Designing a minibinder against an archaeal ArsR-type protein

The target is an archaeal HTH arsR-type domain-containing protein, or possibly one domain of it: MKRKNKAQDKTLFTELLGTSPEIKALDFLLIHKNYDYSLTEIARNSNIGYTSIHLFWKKWVKQGIVKKTRRIGRAQMYELNRENALVKQLAELHDLVLKDFVDEEIAKSKVKIKKQAMTNKARIKART

The starting design is a 66-residue minibinder: SFSIEELVKMFQSALDKLYSRMEENEDEDDEEEKKLIKKLIKKLEKMIEALEEEIEKRKRKRKKNN

Here is the predicted structure of the unmutated complex.
């Protein structure tokens, strides 16, 4: 876990768009878009209060950002609606950010050695 | 919640952050970060454009029908 700089936020997505409950929930759902979750699970994994997610969840269902899938016991499950135009655009933006985030973490673990070696930095790729 | 106007505002704020990072990184050696910033700027500009067109469509519809 990094300090309070932009690296502490873990993703460029929240650094760019903010850390509101809506953005935190989107960040979680976009990372895990192949699964459905209960509202409690979404709030917990997004690190937002259950009361906060209730303030916007009905509206998101109505807007088609999320959709109901199935019930498990008394829990209603939800997933991103990948046919929604806004969701598609946010997913594309998120994919750009996530891809470079993973690549940056890999490069970061190697940068220390590269800076000491200096001039042959491009040749390291084959050894990882 | 996500009104169209709030989304435009949020994306414009993100653009401002990206323009500032591009200026700060202008002399930097990190070409991958510069490439990422340019891609993000381009994507956000297109998203804002689409949302602003939707805002204009809704204004015309209200003026004519309602």
């Amino acid at each position: 876990m990094k300090r309070k700089n932009k690296a502490q936020d873990k993703t460029l997505f929240t650094e760019l768009l903010g850390t509101s409950p809506e953005i935190k929930a989107l960040d979680f759902l976009l990372i895990h878009k192949n699964y459905d979750y209960s509202l409690t699970e979404i709030a917990r994994n997004s690190n937002i209060g259950y009361t906060s997610i209730h303030l916007f969840w009905k509206k998101w269902v109505k807007q088609g950002i999320v959709k109901k899938t199935r019930r498990i016991g008394r829990a209603q499950m939800y997933e991103l609606n990948r046919e929604n135009a806004l969701v598609k655009q946010l997913a594309e933006l998120h994919d750009l950010v996530l891809k470079d985030f993973v690549d940056e973490e890999i490069a970061k673990s190697k940068v220390k050695i590269k800076k000491q070696a200096m001039t042959n930095k491009a040749r390291i790729k084959a050894r990882t | 919640s996500f009104s169209i106007e709030e989304l435009v505002k949020m994306f414009q704020s993100a653009l401002d952050k990206l323009y500032s990072r591009m200026e700060e990184n202008e002399d930097e050696d990190d070409e991958e970060e510069k490439k990422l910033i340019k891609k993000l700027i381009k994507k956000l500009e297109k998203m804002i454009e689409a949302l602003e067109e939707e805002i204009e469509k809704r204004k015309r519809k209200r003026k004519k029908n309602n």

All structures and binding outcomes here are computed predictions, not measurements.

Variant 1. With L36N, L40I and A50D, does the binder hold the target better or worse than the starting design, our first incumbent? Prediction: worse. On the binder's second helix, Asn36 keeps the old leucine's contact with target Asp100 but loses Leu96, while Ile40 moves from target Leu96 to Val97 and Asp100. Binder Asp50 adds a hydrogen bond to target Gln89, where alanine had no lasting contact. These mixed changes do not single out a cause.

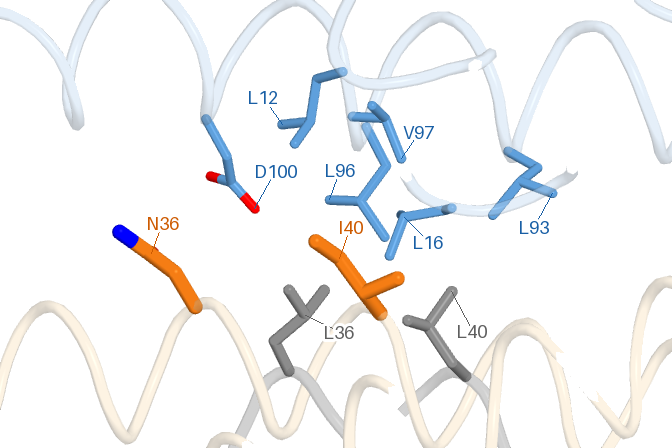
L40I and L36N near target Leu96, Val97 and Asp100, with old side chains gray, new ones orange and target residues blue. In every panel, a dashed line is a polar contact in that particular model; the discussion ignores those that don't recur across predictions.

Variant 2. Do F2L and K43H give a firmer hold on the target than the incumbent has? Prediction: no, a far weaker one. In the binder's opening loop, Leu2 keeps phenylalanine's contact with target Leu26 but trades Glu22, Ile23 and Trp60 for Ile65 and a backbone hydrogen bond with Gln63. On helix 2, His43 touches only target Leu96, giving up lysine's hydrogen bond to Gln89 and salt bridge with Glu92. Shorter and mostly uncharged, histidine is probably a poorer partner for that glutamate.

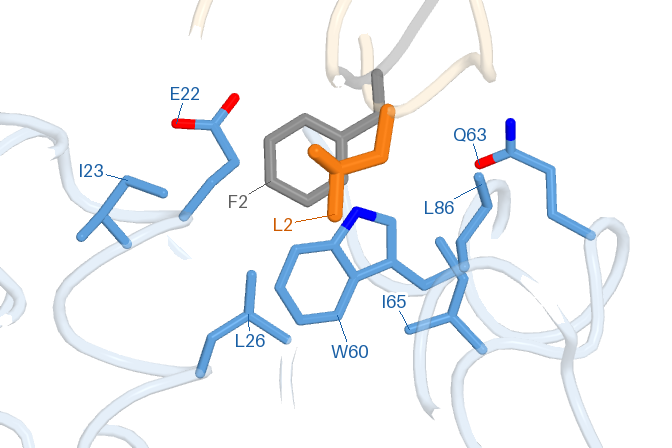
F2L among target Glu22, Ile23, Leu26, Trp60, Gln63 and Ile65.

Variant 3. True or false: with S1T, F2Y and R21E, the binder no longer matches the incumbent? Prediction: true, it binds far less well. In the incumbent, Ser1 hydrogen-bonds to target Glu22 and Lys59, Phe2 occupies a largely hydrophobic patch, and Arg21 on helix 1 grazes target Leu12 and Glu15. Tyrosine's hydroxyl may fit the patch poorly, or the new glutamate may repel Glu15, but the variant cannot be placed reliably enough to tell.

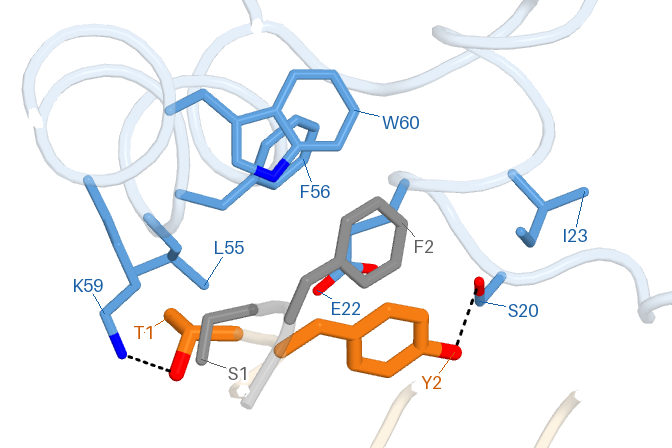
F2Y and S1T with target Glu22, Ile23, Lys59 and Trp60.

Variant 4. Where does the combination of F2W, M10D and K39E land relative to the incumbent? Prediction: far below it. The binder shifts, its bulkier Trp2 misses target Trp60, and its Ser1 stops resting against target Lys59. On helix 1, Met10 lay against target Leu17 and Ile23, whereas Asp10 only skims Leu16 and Leu17. A charge beside these oily side chains is plausibly costly. Glu39 on helix 2 makes fuller contact with target Leu96 than lysine did, without rescuing the variant.

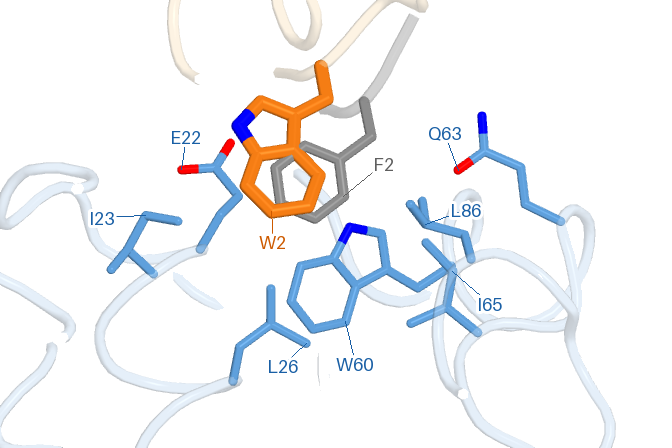
F2W beside target Glu22, Ile23 and Leu26.

Variant 5. Do R21L and K43R leave binding intact? Prediction: no, they impair it severely. Binder Arg21 had only a light touch on the target, while Lys43 bonded to target Gln89 and Glu92. Arginine preserves lysine's charge but changes its reach and hydrogen-bond geometry. With no dependable model of this complex, the drop remains unexplained.

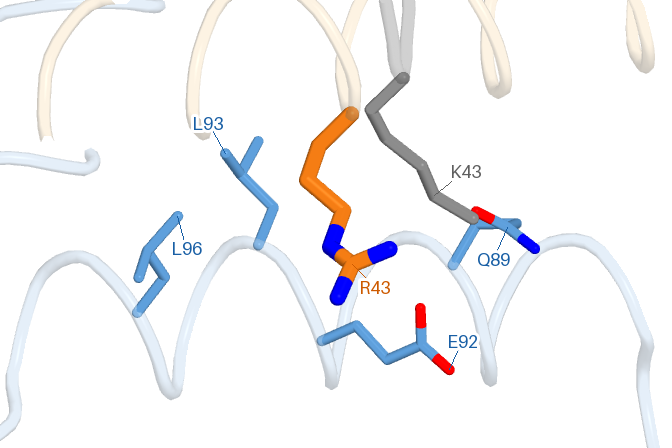
K43R with target Gln89, Glu92, Leu93 and Leu96.

Variant 6. Is binding better or worse than the incumbent's with E33R, L36N and L40I? Prediction: better, and this becomes the incumbent. On helix 2, Glu33 had no steady partner, but Arg33 reaches target Asp103 and Glu104. Binder Asn36 only brushes target Lys99 and Asp100, and Ile40 keeps target Leu96 while adding Val97. Binder Lys43 and Met47 also pick up target Leu96 and Leu93, respectively. Variant 1 shared L36N and L40I, so the difference lies in adding E33R, omitting A50D, or both. A positive charge facing acidic residues is a plausible benefit.

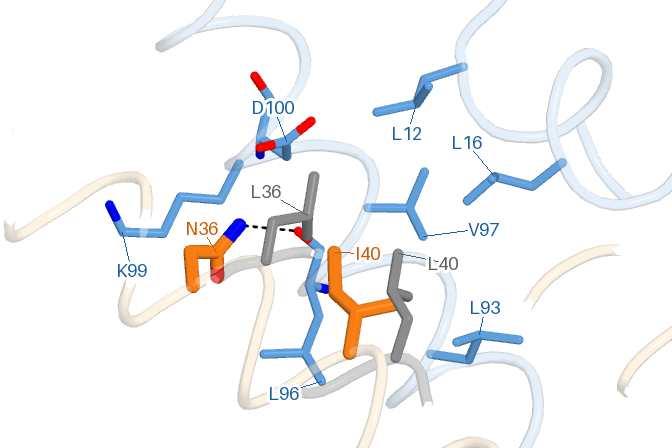
L40I and L36N beside target Leu96, Val97, Lys99 and Asp100.

Variant 7. Is the target held more firmly with R33E, I40L and K43P than by the new incumbent? Prediction: no, far less firmly. The reversions remove Arg33, which met target Asp103 and Glu104, and Ile40, which met Leu96 and Val97. Proline cannot make the side-chain bonds of binder Lys43 and may also distort helix 2. No trustworthy arrangement emerges to show which matters most.

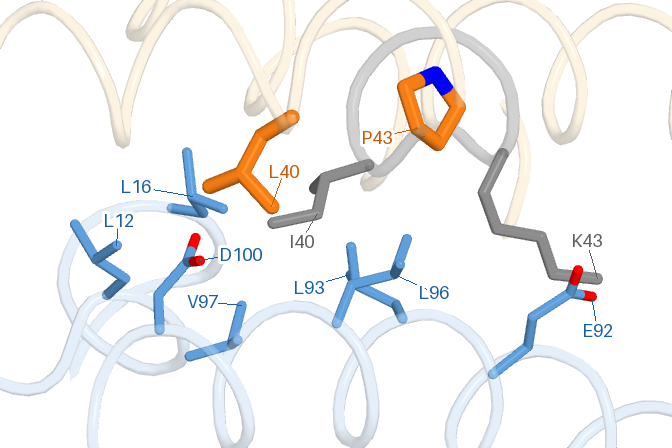
I40L and K43P with target Glu92, Leu93, Leu96 and Val97.

Variant 8. True or false: F2D and L44M weaken binding relative to the incumbent? Prediction: true, and by a wide margin. Binder Phe2 sat among target Ile23, Leu26, Trp60 and Ile65, and Leu44 on helix 2 leaned on target Leu93. The variant's placement is uncertain. A charged aspartate in a hydrophobic patch looks more disruptive than swapping leucine for methionine, although the effects are not separated.

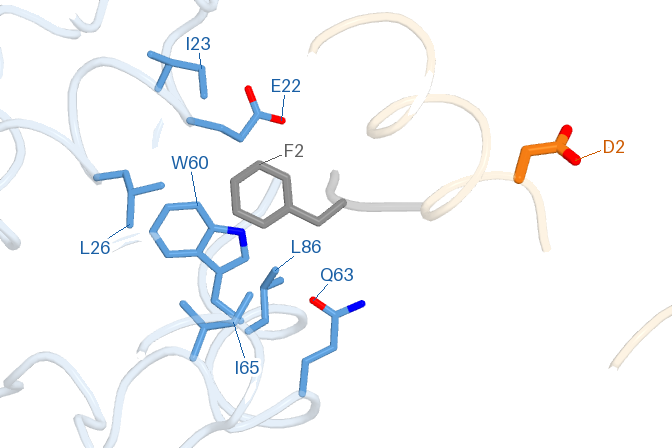
F2D overlaid on the incumbent's pose, near target Ile23, Leu26, Trp60 and Ile65.

Variant 9. Where do K17F, K43S and L44D put the design relative to the incumbent? Prediction: far below it. Lys17 on helix 1 touched target Leu16 and hydrogen-bonded to the backbone of Glu15, a bond that a phenyl ring cannot supply. Binder Ser43 is probably too short to reach target Glu92, and Asp44 would bring a charge to target Leu93. These are inferences from the old contacts, since the new ones cannot be modelled with confidence.

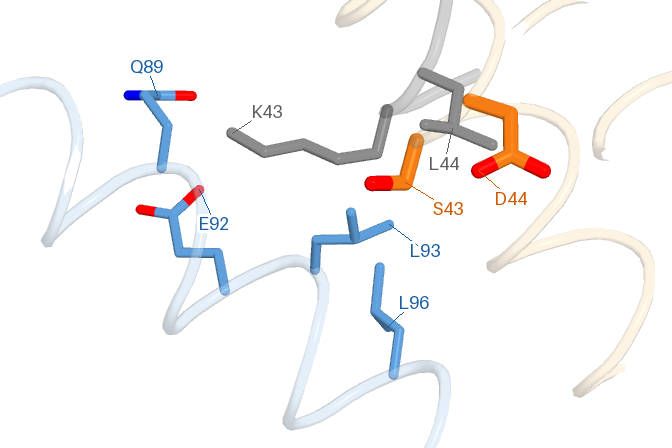
K43S and L44D overlaid on the incumbent's pose, near target Gln89, Glu92, Leu93 and Leu96.

Variant 10. Does binding stay intact with R33E, N36L and K43L? Prediction: no, it falls far short of the incumbent's. Binder Leu36 recovers its packing against target Leu96 and Asp100, but Glu33 lets go of target Asp103 and Glu104. Binder Leu43 still touches target Glu92 and Leu93, without the salt bridge or the hydrogen bond to Gln89, and binder Met47 loses Leu93. Added hydrophobic surface apparently cannot replace the lost interactions.

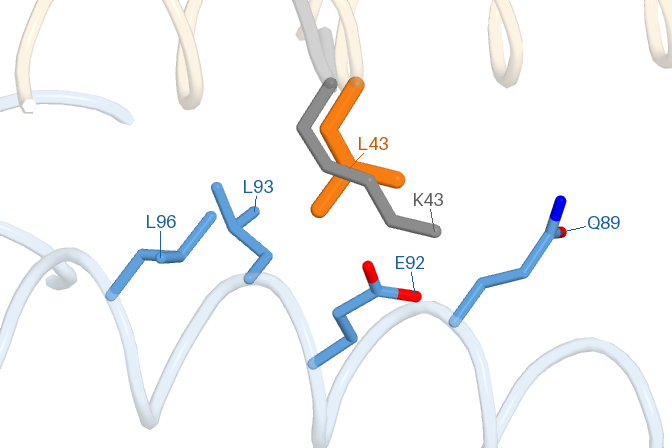
K43L facing target Gln89, Glu92, Leu93 and Leu96.

Variant 11. With D30N and E32R, does the binder grip the target better or worse than the incumbent does? Prediction: better, and both are carried forward. On helix 2, Glu32 only grazed target Lys99, whereas Arg32 forms a salt bridge with Asp103, which may outweigh its closeness to the like charge of Lys99. Binder Asn36 also settles against target Asp100. Position 30, in a binder loop, has no lasting target contact before or after, though removing its negative charge could help indirectly.

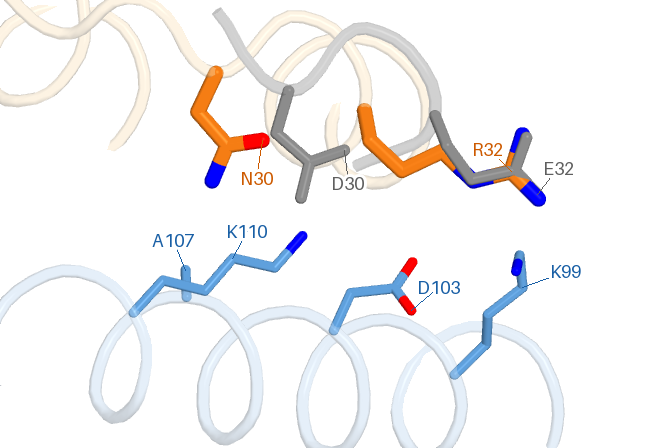
E32R and D30N with target Lys99 and Asp103.

Variant 12. Would F2L and K43H tighten the hold of this newer incumbent? Prediction: no, they loosen it. Binder Leu2 retains target Glu22 and Trp60 but loses Ile23 and Leu26. This time binder His43 hydrogen-bonds to target Gln89 and preserves lysine's packing, yet the salt bridge with Glu92 is again missing. Binder Met47 also slips off target Leu93. The results suggest that charge matters at position 43, although K43H is not tested alone.

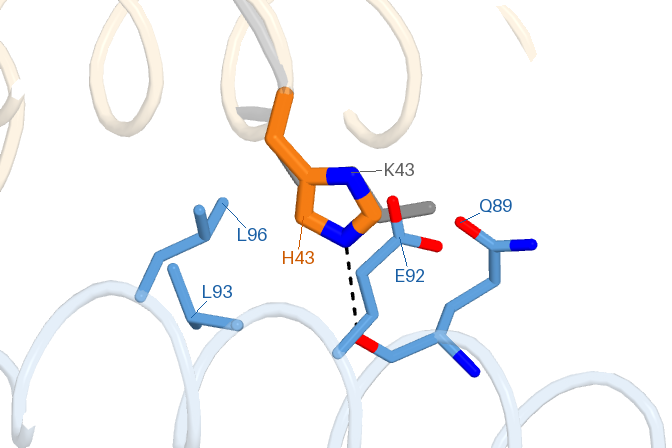
K43H facing target Gln89, Glu92, Leu93 and Leu96.

Variant 13. True or false: with M10I, S13N and E54Q, the binder falls behind the incumbent? Prediction: false, it binds about as well, and the incumbent stays. Binder Ile10 keeps target Leu17 but loses Ile23, and the salt bridge that the incumbent's Arg21 makes with target Glu15 disappears. Positions 13 and 54, on helices 1 and 2, have no steady partner in either design. Position 10 seems able to accept another hydrophobic residue.

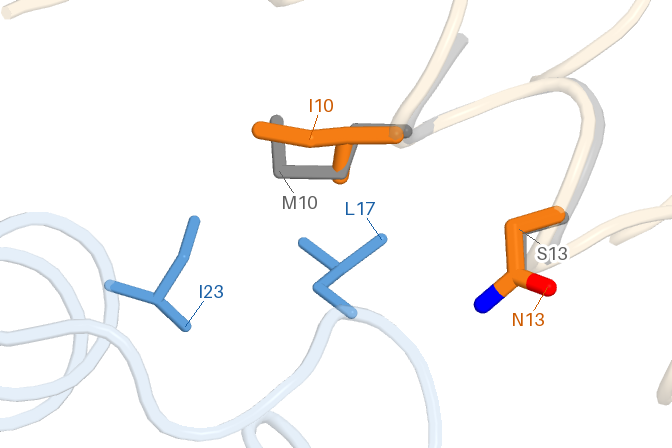
M10I and S13N with target Leu17 and Ile23.

Variant 14. Where does the variant with L18M and R21K land? Prediction: on par with the incumbent, which is retained. On helix 1, Met18 rests against target Leu16 just as leucine did. Binder Lys21 gives up the salt bridge with target Glu15 and only skims Asp100. As in variant 13, that bridge appears dispensable.

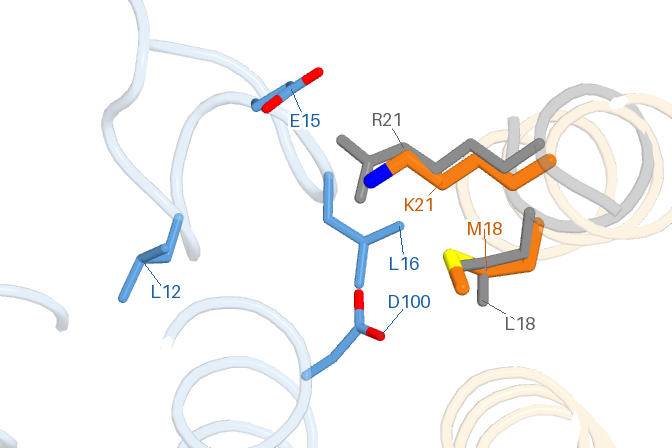
R21K and L18M near target Glu15, Leu16 and Asp100.

Variant 15. Do S1E, M10L and L18F preserve the incumbent's binding? Prediction: no, they weaken it greatly. Binder Glu1 loses serine's backbone hydrogen bond to target Glu22 and puts a like charge nearby, while Leu10 keeps target Leu17 but not Ile23. The larger Phe18 touches target Asp100 as well as Leu16, but binder Lys17 loses its hold on Leu16, and Arg21 its bridge to target Glu15. Repulsion at the tip and crowding along helix 1 could both contribute.

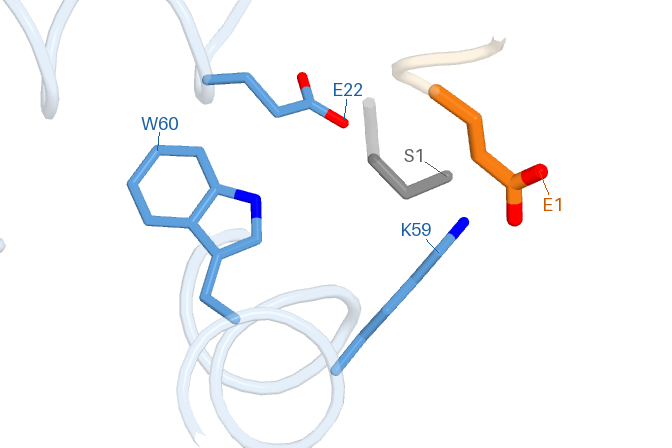
S1E near target Glu22, Lys59 and Trp60.

Variant 16. Is binding better or worse than the incumbent's with A14S and L18I? Prediction: worse. Both helix 1 positions still touch target Leu16. Binder Ser14 gains a hydrogen bond to that residue's backbone while binder Lys17 loses its own, so the new bond may be merely an exchange. Serine and isoleucine also favor helices less than the residues they replace, which might add a cost.

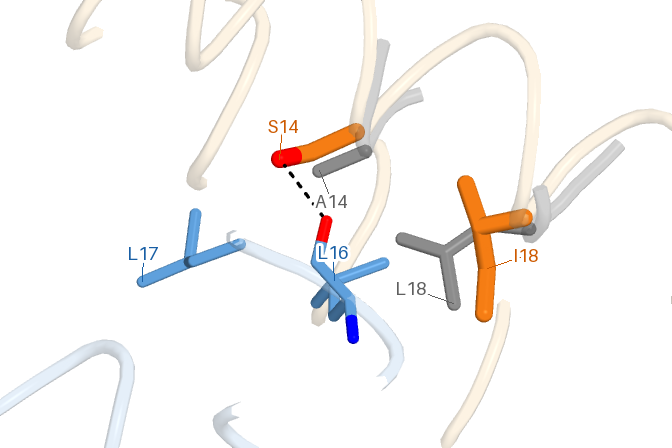
A14S and L18I beside target Leu16 and Leu17.

Variant 17. With F2L and R21Y, does the binder hold the target more firmly than the incumbent does? Prediction: yes, more firmly, and both are kept. Binder Leu2 stays against target Leu26 and Trp60 but gives up Glu22 and Ile23. Binder Tyr21 loses the bridge to target Glu15 without finding a steady partner, and Lys17 no longer lies against target Leu16. These losses do not explain the gain. Since F2L fared worse alongside K43H, the result does cast further suspicion on that histidine.

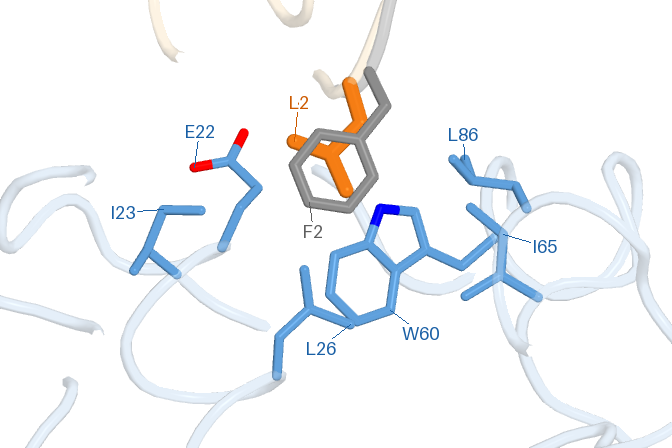
F2L among target Glu22, Ile23, Leu26 and Trp60.

The best design overall is variant 17, which carries F2L, R21Y, D30N, E32R, E33R, L36N and L40I. It is predicted to bind far better than the start, with a confidently modelled interface.

Its sequence is: SLSIEELVKMFQSALDKLYSYMEENEDEDNERRKKNIKKIIKKLEKMIEALEEEIEKRKRKRKKNN

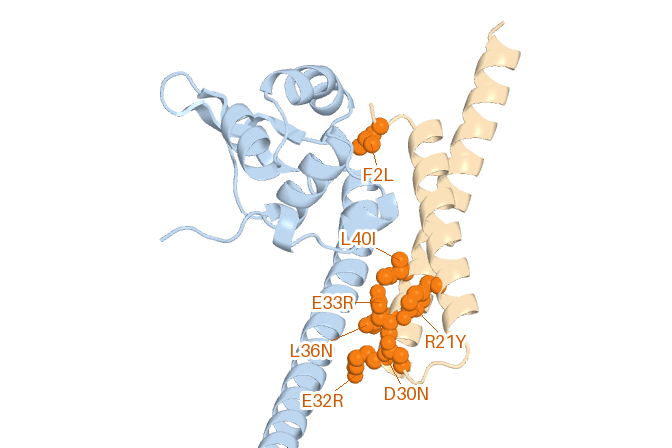
The final complex, with the target pale blue, the binder pale orange and side chains that differ from the start as orange spheres.

What does this target want from a binder? The predictions favor a hydrophobic face with well-placed polar and positive residues around it. In the opening loop, that means Ser1, whose backbone bonds to target Glu22, and leucine or phenylalanine at position 2 against target Leu26 and Trp60. On helix 1, binder Leu7 and Phe11, never varied here, cover target Leu86, Leu17 and Leu90. Methionine or isoleucine suits position 10. Around target Leu16, the favored binder residues are a small Ala14, a hydrogen-bonding Lys17 and leucine or methionine at 18, while position 21 needs no salt bridge.

On helix 2, the predictions favor nonpolar Ile40, Leu44 and Met47 along target Leu90, Leu93, Leu96 and Val97. They also favor arginines at 32 and 33, accompanied by Asn36, facing the target's acidic Asp100, Asp103 and Glu104. Binder Lys43 pairs with target Gln89 and Glu92, and every variant replacing it fares worse, though always with other substitutions present. With the same caveat, the predictions argue against acidic residues at binder positions 1, 2, 10, 33 and 44, and against proline within helix 2.